The target is a MaoC-like domain-containing protein from Actinomycetota.

Target sequence: MTAQVAYADVEPGTELPSRSFPVDRARLVRYAGASGDFNPIHWNERFAKDVGLPDVIAHGMFTMAEAARVVTDWTGDPGALVEYGVRFTKPVVVPDDEEGAVIEVAAKVAKKLDDEERTVQIDLTVTSAGTKVLGMSRAVVRLA

Starting nanobody binder, numbered sequentially along its chain: EVQLVESGGGLVQAGGSLRLSCVASGITIGDDFTAWYRQPPGNERDWVATIFDSKIKYADSVKGRFTVSRDNAKNTLYLQMNSLEPEDTATYYCWDVSYDIWGQGTLVTVSS

Here is the predicted structure of the unmutated complex.
């Protein structure tokens, strides 16, 4: 796979295409099965509320993985992603209705790191329902 | 590596007090979800208290006796346990909801 984006074609401030990732309870059930993470806060509404959450929430790792897609779709090559880190700040709350929740992701090139390795830092802004759900969200990618 | 470490457990007489600590490393305990659970001998793990978005919620069985607090500079969650009863005997665990990780636990024994 060849990266879609050339290192020479980006500069600090270059914006990536924004993405919206819908999430419903069914997707969380599928993710629980795939990941092996069956914590009831992700599928049992009564339990989630009993422990003090507003409702069922998405897995932190699910949210992190969905947000990374804004970068990997941009490069066209998941292998271009060299580093990726986030801080979990607030959960994505997923109500049991037709709409569910949406993870909104904006991203931009923050700086060019290494001309020889052709790496750039991408800063991500990740929100759901107007609330930041991941903080300090950064990726390092190797471009063409 | 991401780790939570509980301490402060021990043997205490009924009516006494203990303060438990949960120190995080590899992650930052922030304003998001952290909780205390306890596992009485031979029983399942029970929820004790949660701190979420600066709000604290307690299980009915500990309300008024236990207090959660947090020291962000030390990356530490505390559980102040007052008016302890023999039924509070358990291994106490802290839990980070966002990372879904548990500490190793600290044993509290309350004698009559």
């Amino acid at each position: 796979m060849t990266a879609q984006v050339a290192y020479a074609d980006v500069e600090p401030g270059t914006e990536l295409p924004s993405r919206s990732f819908p999430v419903d309870r069914a997707r969380l059930v599928r993710y629980a099965g795939a990941s092996g993470d069956f914590n009831p806060i992700h599928w049992n509404e009564r339990f989630a509320k009993d422990v003090g959450l507003p409702d069922v929430i998405a897995h932190g790792m699910f949210t992190m993985a969905e947000a990374a897609r804004v970068v990997t779709d941009w490069t066209g090559d998941p292998g271009a992603l060299v580093e990726y880190g986030v801080r979990f700040t607030k959960p994505v709350v997923v109500p049991d209705d037709e709409e569910g929740a949406v993870i909104e992701v904006a991203a931009k090139v923050a700086k060019k790191l290494d001309d020889e390795e052709r790496t750039v830092q991408i800063d991500l802004t990740v929100t759901s329902a107007g609330t930041k759900v991941l903080g300090m969200s950064r990726a390092v990618v190797r471009l063409a | 590596e991401v780790q939570l470490v509980e301490s402060g457990g021990g043997l205490v007489q009924a009516g006494g007090s203990l303060r438990l600590s949960c120190v995080a490393s590899g992650i930052t305990i922030g304003d998001d979800f952290t909780a205390w659970y306890r596992q009485p001998p031979g029983n399942e793990r029970d929820w004790v208290a949660t701190i979420f978005d600066s709000k604290i919620k307690y299980a009915d069985s500990v309300k008024g006796r236990f207090t959660v607090s947090r020291d962000n500079a030390k990356n530490t969650l505390y559980l102040q346990m007052n008016s302890l009863e023999p039924e509070d005997t358990a291994t106490y665990y802290c839990w980070d909801v966002s990372y879904d990780i548990w500490g190793q636990g600290t044993l509290v024994t309350v004698s009559s």

Every structure and outcome here is a computed prediction, not an experimental measurement.

## Trial 1: Two aspartates

Q: What comes of I to D at position 27 in the binder's CDR1, with K to D at position 57 in CDR2? I27 has no lasting contact, while K57 hydrogen-bonds to the backbone of target K49.

A: The pair is disfavored by the calculation, so the starting design remains the incumbent. No reliable pose emerges. Aspartate cannot donate lysine's hydrogen bond, but either replacement could be responsible.

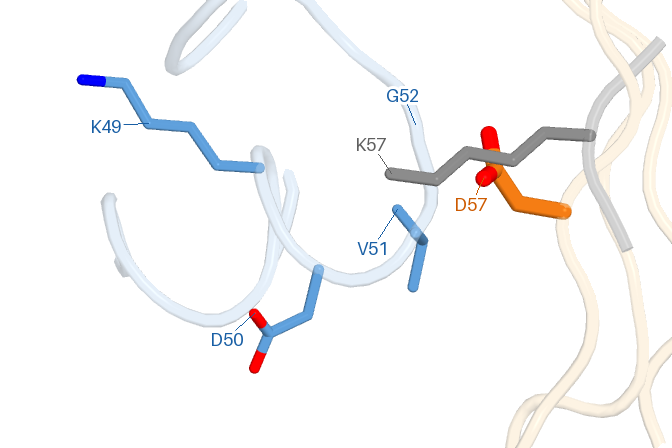
K to D at position 57 near target K49 to G52, with the old side chain gray, the new one orange and target residues blue. Dashes in these pictures mark polar contacts in a single prediction; a bond that most other predictions lack is treated as absent in the text.

## Trial 2: Neighbors in CDR1

Q: What about D to A at position 32 with F to L at position 33? D32 grazes target F88 and T89, and F33 rests against target L53.

A: The calculation favors the pair, which becomes the incumbent. A32 makes no lasting contact, and L33 still meets target L53. Elsewhere, binder K57 gains contact with target G52, and binder Y99 hydrogen-bonds to the backbone of target F88. Smaller side chains may let the loops settle, though neither replacement can be credited alone.

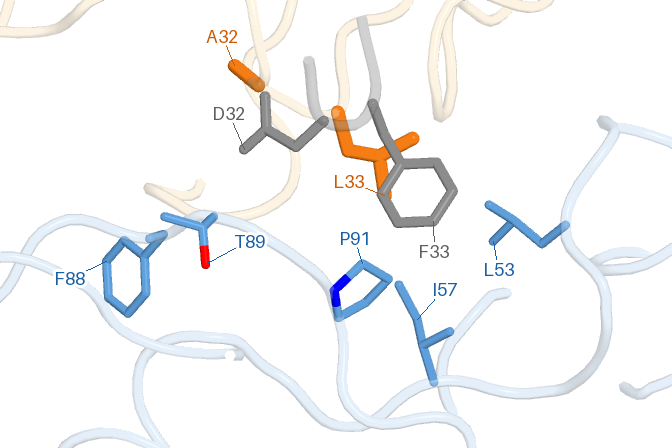
D to A at position 32 and F to L at position 33, with target L53, F88 and T89.

## Trial 3: A larger ring

Q: Binder Y99, in CDR3, lies against target F88 and hydrogen-bonds to its backbone. How does Y to W at position 99 fare?

A: The calculation has no clear preference, and Y99 stays. Tryptophan reaches target M61, M64, V86 and F88 but lacks the hydrogen bond, so wider hydrophobic contact may just offset that loss.

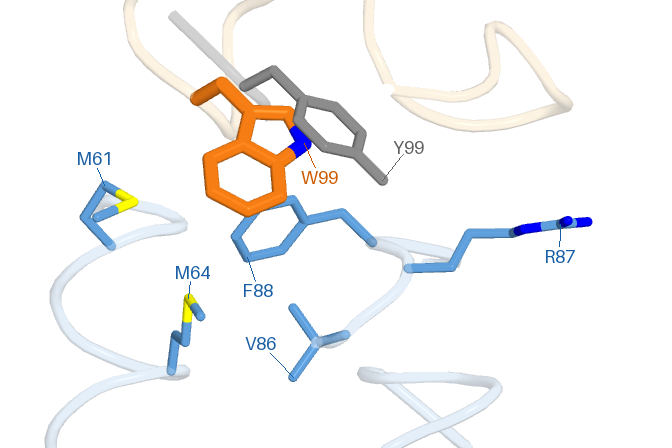
Y to W at position 99, with target M61, M64, V86 and F88.

## Trial 4: Glutamate in CDR2

Q: Binder T50 hydrogen-bonds to the backbone of target V51. What follows from T to E at position 50?

A: It is strongly disfavored, and T50 stays. The variant cannot be placed with confidence. A longer, charged side chain probably cannot stand in for a short hydroxyl so near the target backbone.

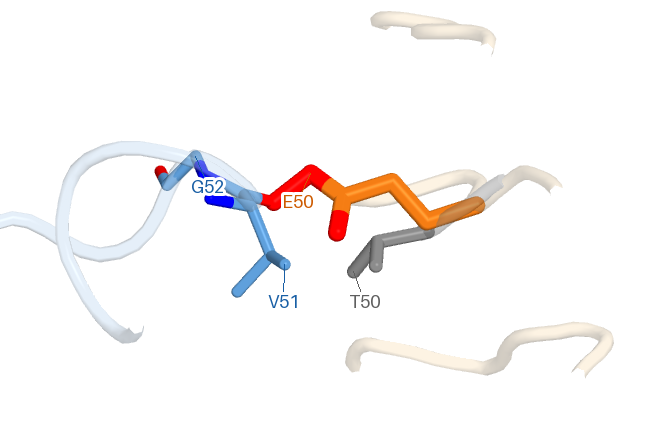
T to E at position 50, with target V51 and G52.

## Trial 5: Arginine in CDR3

Q: What does Y to R at position 99 do, given the tyrosine's contact and backbone hydrogen bond with target F88?

A: Arginine is favored by the calculation and joins the incumbent. It still lies against target F88, without the hydrogen bond. Binder D100 gains contact with target D37, while binder K57 loses its bond to target K49 and its contact with target D50. The contacts do not clearly explain the gain, though a positive charge may ease repulsion between the nearby aspartates.

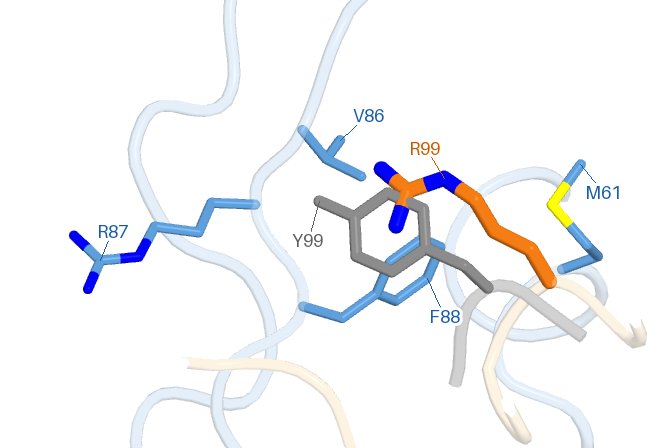
Y to R at position 99, with target M61, V86, R87 and F88.

## Trial 6: Acid to amide

Q: Binder D100, in CDR3, sits against target D37, another acid. How is D to N at position 100 received?

A: The calculation favors it, and N100 is carried forward. Asparagine keeps the contact with target D37, likely preserving the fit while removing the repulsion.

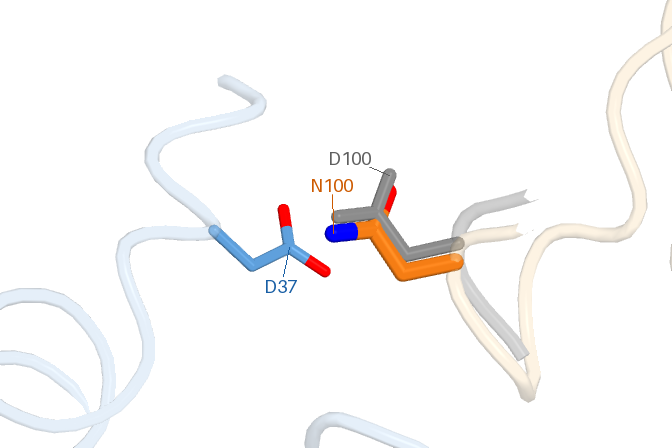
D to N at position 100, with target D37.

## Trial 7: Two charges in CDR2

Q: What happens with D to Y at position 53 and K to D at position 57? D53 forms a salt bridge with target K90. K57 now hydrogen-bonds to the backbone of target D50 and touches target V51 and G52.

A: The pair is heavily disfavored, and the incumbent holds. There is no dependable pose to inspect. Losing the salt bridge, the backbone bond or both is a plausible cause.

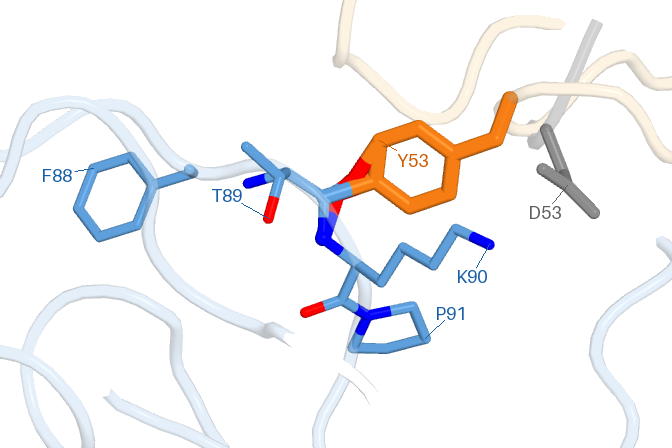
D to Y at position 53, with target F88 to P91.

## Trial 8: Aspartates in two loops

Q: How about D to E at position 31 in CDR1, with D to L at position 53? D31 brushes target R87 and T89, and D53 pairs with target K90.

A: The calculation disfavors this by a wide margin, and neither replacement is kept. The pose is uncertain. Leucine cannot form a salt bridge, which makes it a suspect, but this trial alone cannot separate the two.

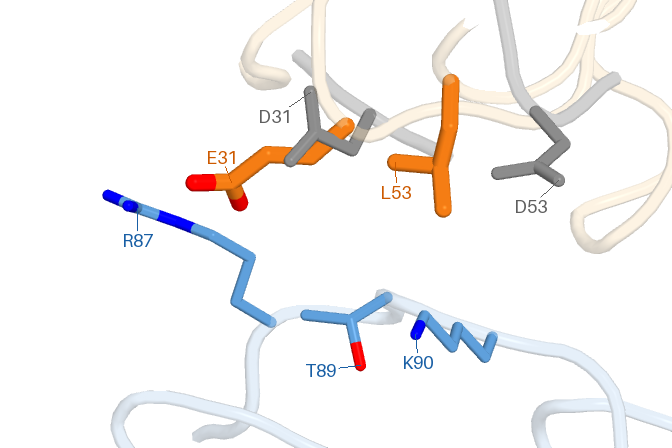
D to E at position 31 and D to L at position 53, with target R87, T89 and K90.

## Trial 9: Two glutamines

Q: Binder D31 lightly touches target R87 and T89, and binder A32 now grazes target F88. What comes of D to Q at position 31 with A to Q at position 32?

A: The pair is neither favored nor disfavored, leaving the incumbent unchanged. Q31 settles against target R87 and Q32 against target F88. The added contact may only repay the cost of ordering two flexible side chains.

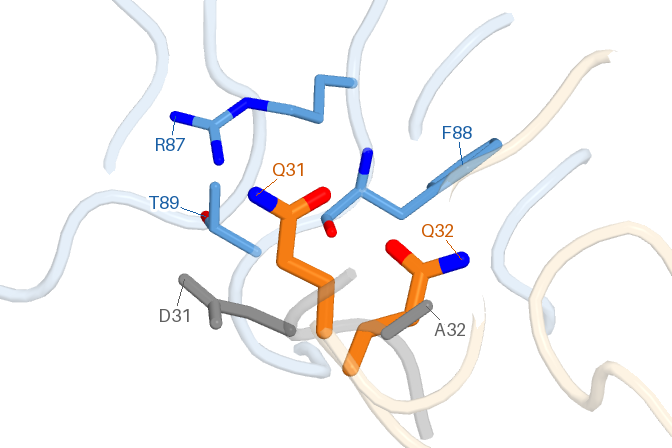
D to Q at position 31 and A to Q at position 32, with target R87, F88 and T89.

## Trial 10: A ring in CDR1

Q: With binder A32 only just reaching target F88, what does A to Y at position 32 bring?

A: The calculation rates it about level, so A32 stays. The tyrosine spreads across target F88, T89, K90 and P91. These contacts do not explain why no advantage follows.

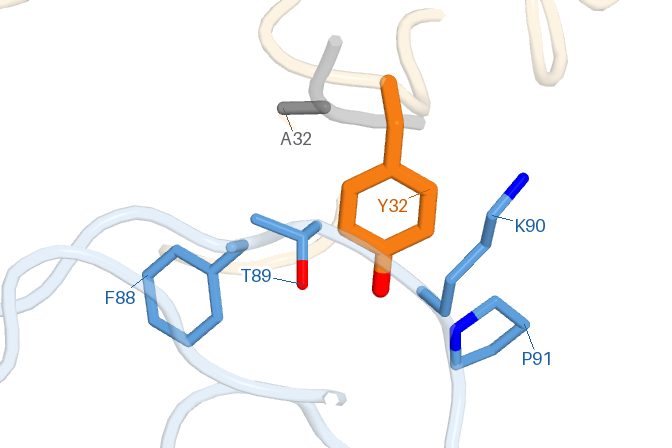
A to Y at position 32, with target F88 to P91.

## Trial 11: A longer acid

Q: How does D to E at position 31 fare alone, where the aspartate skims target R87 and T89?

A: It makes little difference to the calculation, and D31 stays. E31 holds no lasting contact. Since it is tolerated, the setback in trial 8 points to the leucine at binder position 53.

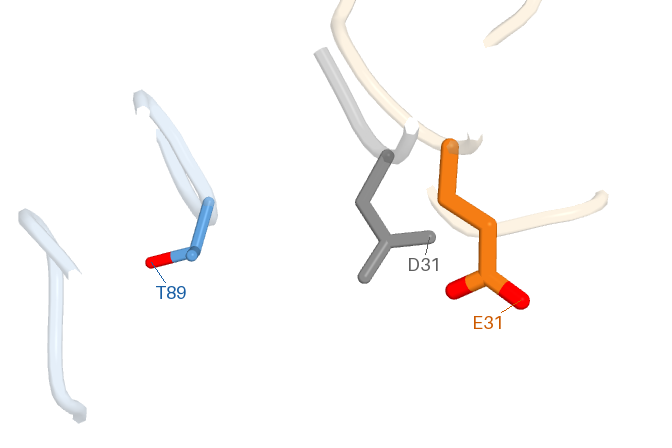
D to E at position 31, with target T89.

## Trial 12: Lysine in CDR3

Q: Binder S98 touches target F88 and shares a backbone-to-backbone hydrogen bond with target M61. What about S to K at position 98?

A: Lysine is strongly disfavored, and the incumbent stands. No trustworthy pose results. Where the two backbones meet, a long, positive side chain may be hard to accommodate.

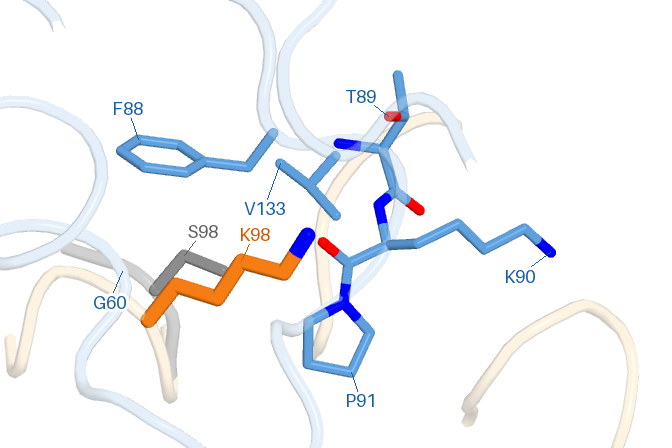
S to K at position 98, laid onto the incumbent's pose, with target G60, F88 to P91 and V133.

## Trial 13: Tyrosine and glycine

Q: What follows from A to Y at position 32 with S to G at position 98? A32 grazes target F88, while S98 touches that ring and bonds through its backbone to target M61.

A: This pair is favored by the calculation and becomes the incumbent. Y32 covers target F88 to P91, and G98 keeps the backbone bond while giving up contact with target F88. Tyrosine alone is neutral, so glycine makes the difference, by itself or together with the ring. It may free space around target F88.

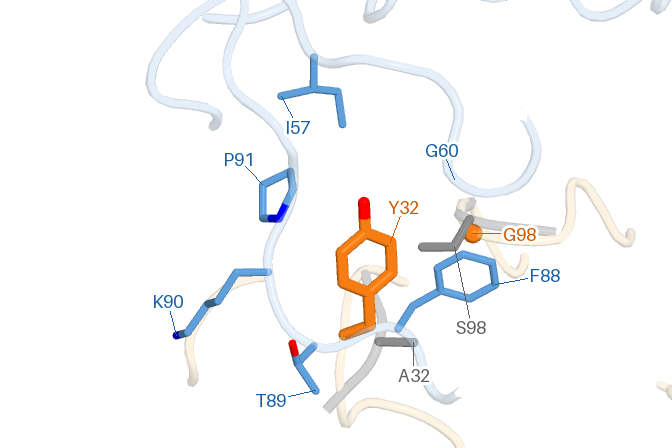
A to Y at position 32 and S to G at position 98, with target I57, G60 and F88 to P91.

## Trial 14: Serine and aspartate

Q: Binder D31 now forms a salt bridge with target R87, and binder Y32 spans target F88 to P91. How do D to S at position 31 and Y to D at position 32 fare?

A: The calculation disfavors them, and both are dropped. S31 only brushes target R87 to T89, D32 meets just target F88, and binder R99 loses contact with target M61. The missing salt bridge and reduced coverage could both contribute.

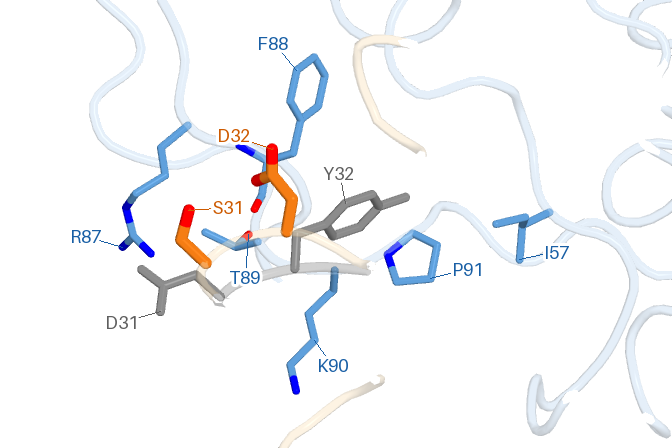
D to S at position 31 and Y to D at position 32, with target I57 and R87 to P91.

## Trial 15: Acids in two loops

Q: What about Y to E at position 32 with G to D at position 98? Y32 lies along target F88 to P91, and G98 makes the backbone bond to target M61.

A: The pair comes out about even, so the incumbent stays. E32 touches target F88 and hydrogen-bonds to its backbone. D98 keeps the bond to target M61 and touches target G60 and F88. Binder R99 loses its contact with target M61 and a hydrogen bond to the backbone of target V86, so gains and losses may cancel.

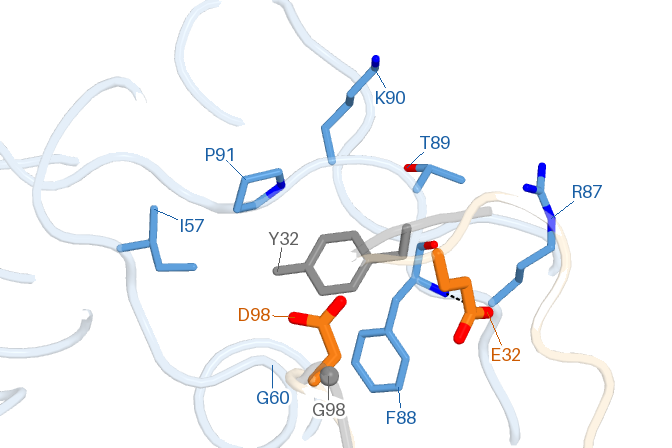
Y to E at position 32 and G to D at position 98, with target I57, G60 and R87 to P91.

## The final design and the target's preferences

The best design comes from trial 13. It is strongly favored over the start, has a confidently predicted interface, and carries the new residues Y32, L33, G98, R99 and N100.

Final sequence: EVQLVESGGGLVQAGGSLRLSCVASGITIGDYLTAWYRQPPGNERDWVATIFDSKIKYADSVKGRFTVSRDNAKNTLYLQMNSLEPEDTATYYCWDVGRNIWGQGTLVTVSS

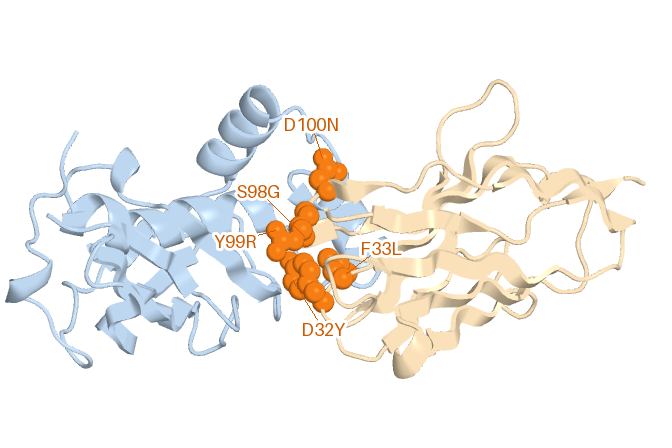
The final complex, with the target pale blue, the binder pale orange and side chains that differ from the start as orange spheres.

In CDR2, the predictions favor keeping a short hydroxyl at 50 for the backbone of target V51 and an aspartate at 53 for target K90. Lysine at 57 also seems worth keeping, though it is never changed alone.

In CDR3, they favor glycine at 98, bonded to the backbone of target M61, arginine at 99 against target M61, V86 and F88, and a neutral amide at 100 beside target D37. CDR1 is more permissive, with the preferred design placing an acid at 31 by target R87, tyrosine at 32 over target F88 to P91, and leucine at 33 on target L53. Binder Y37, W47, F52 and W95 add modelled contacts but are never varied.

The predictions argue against glutamate at 50, a hydrophobic residue at 53, lysine at 98, aspartate at 100, serine at 31 combined with aspartate at 32 and, less certainly, aspartate at 57.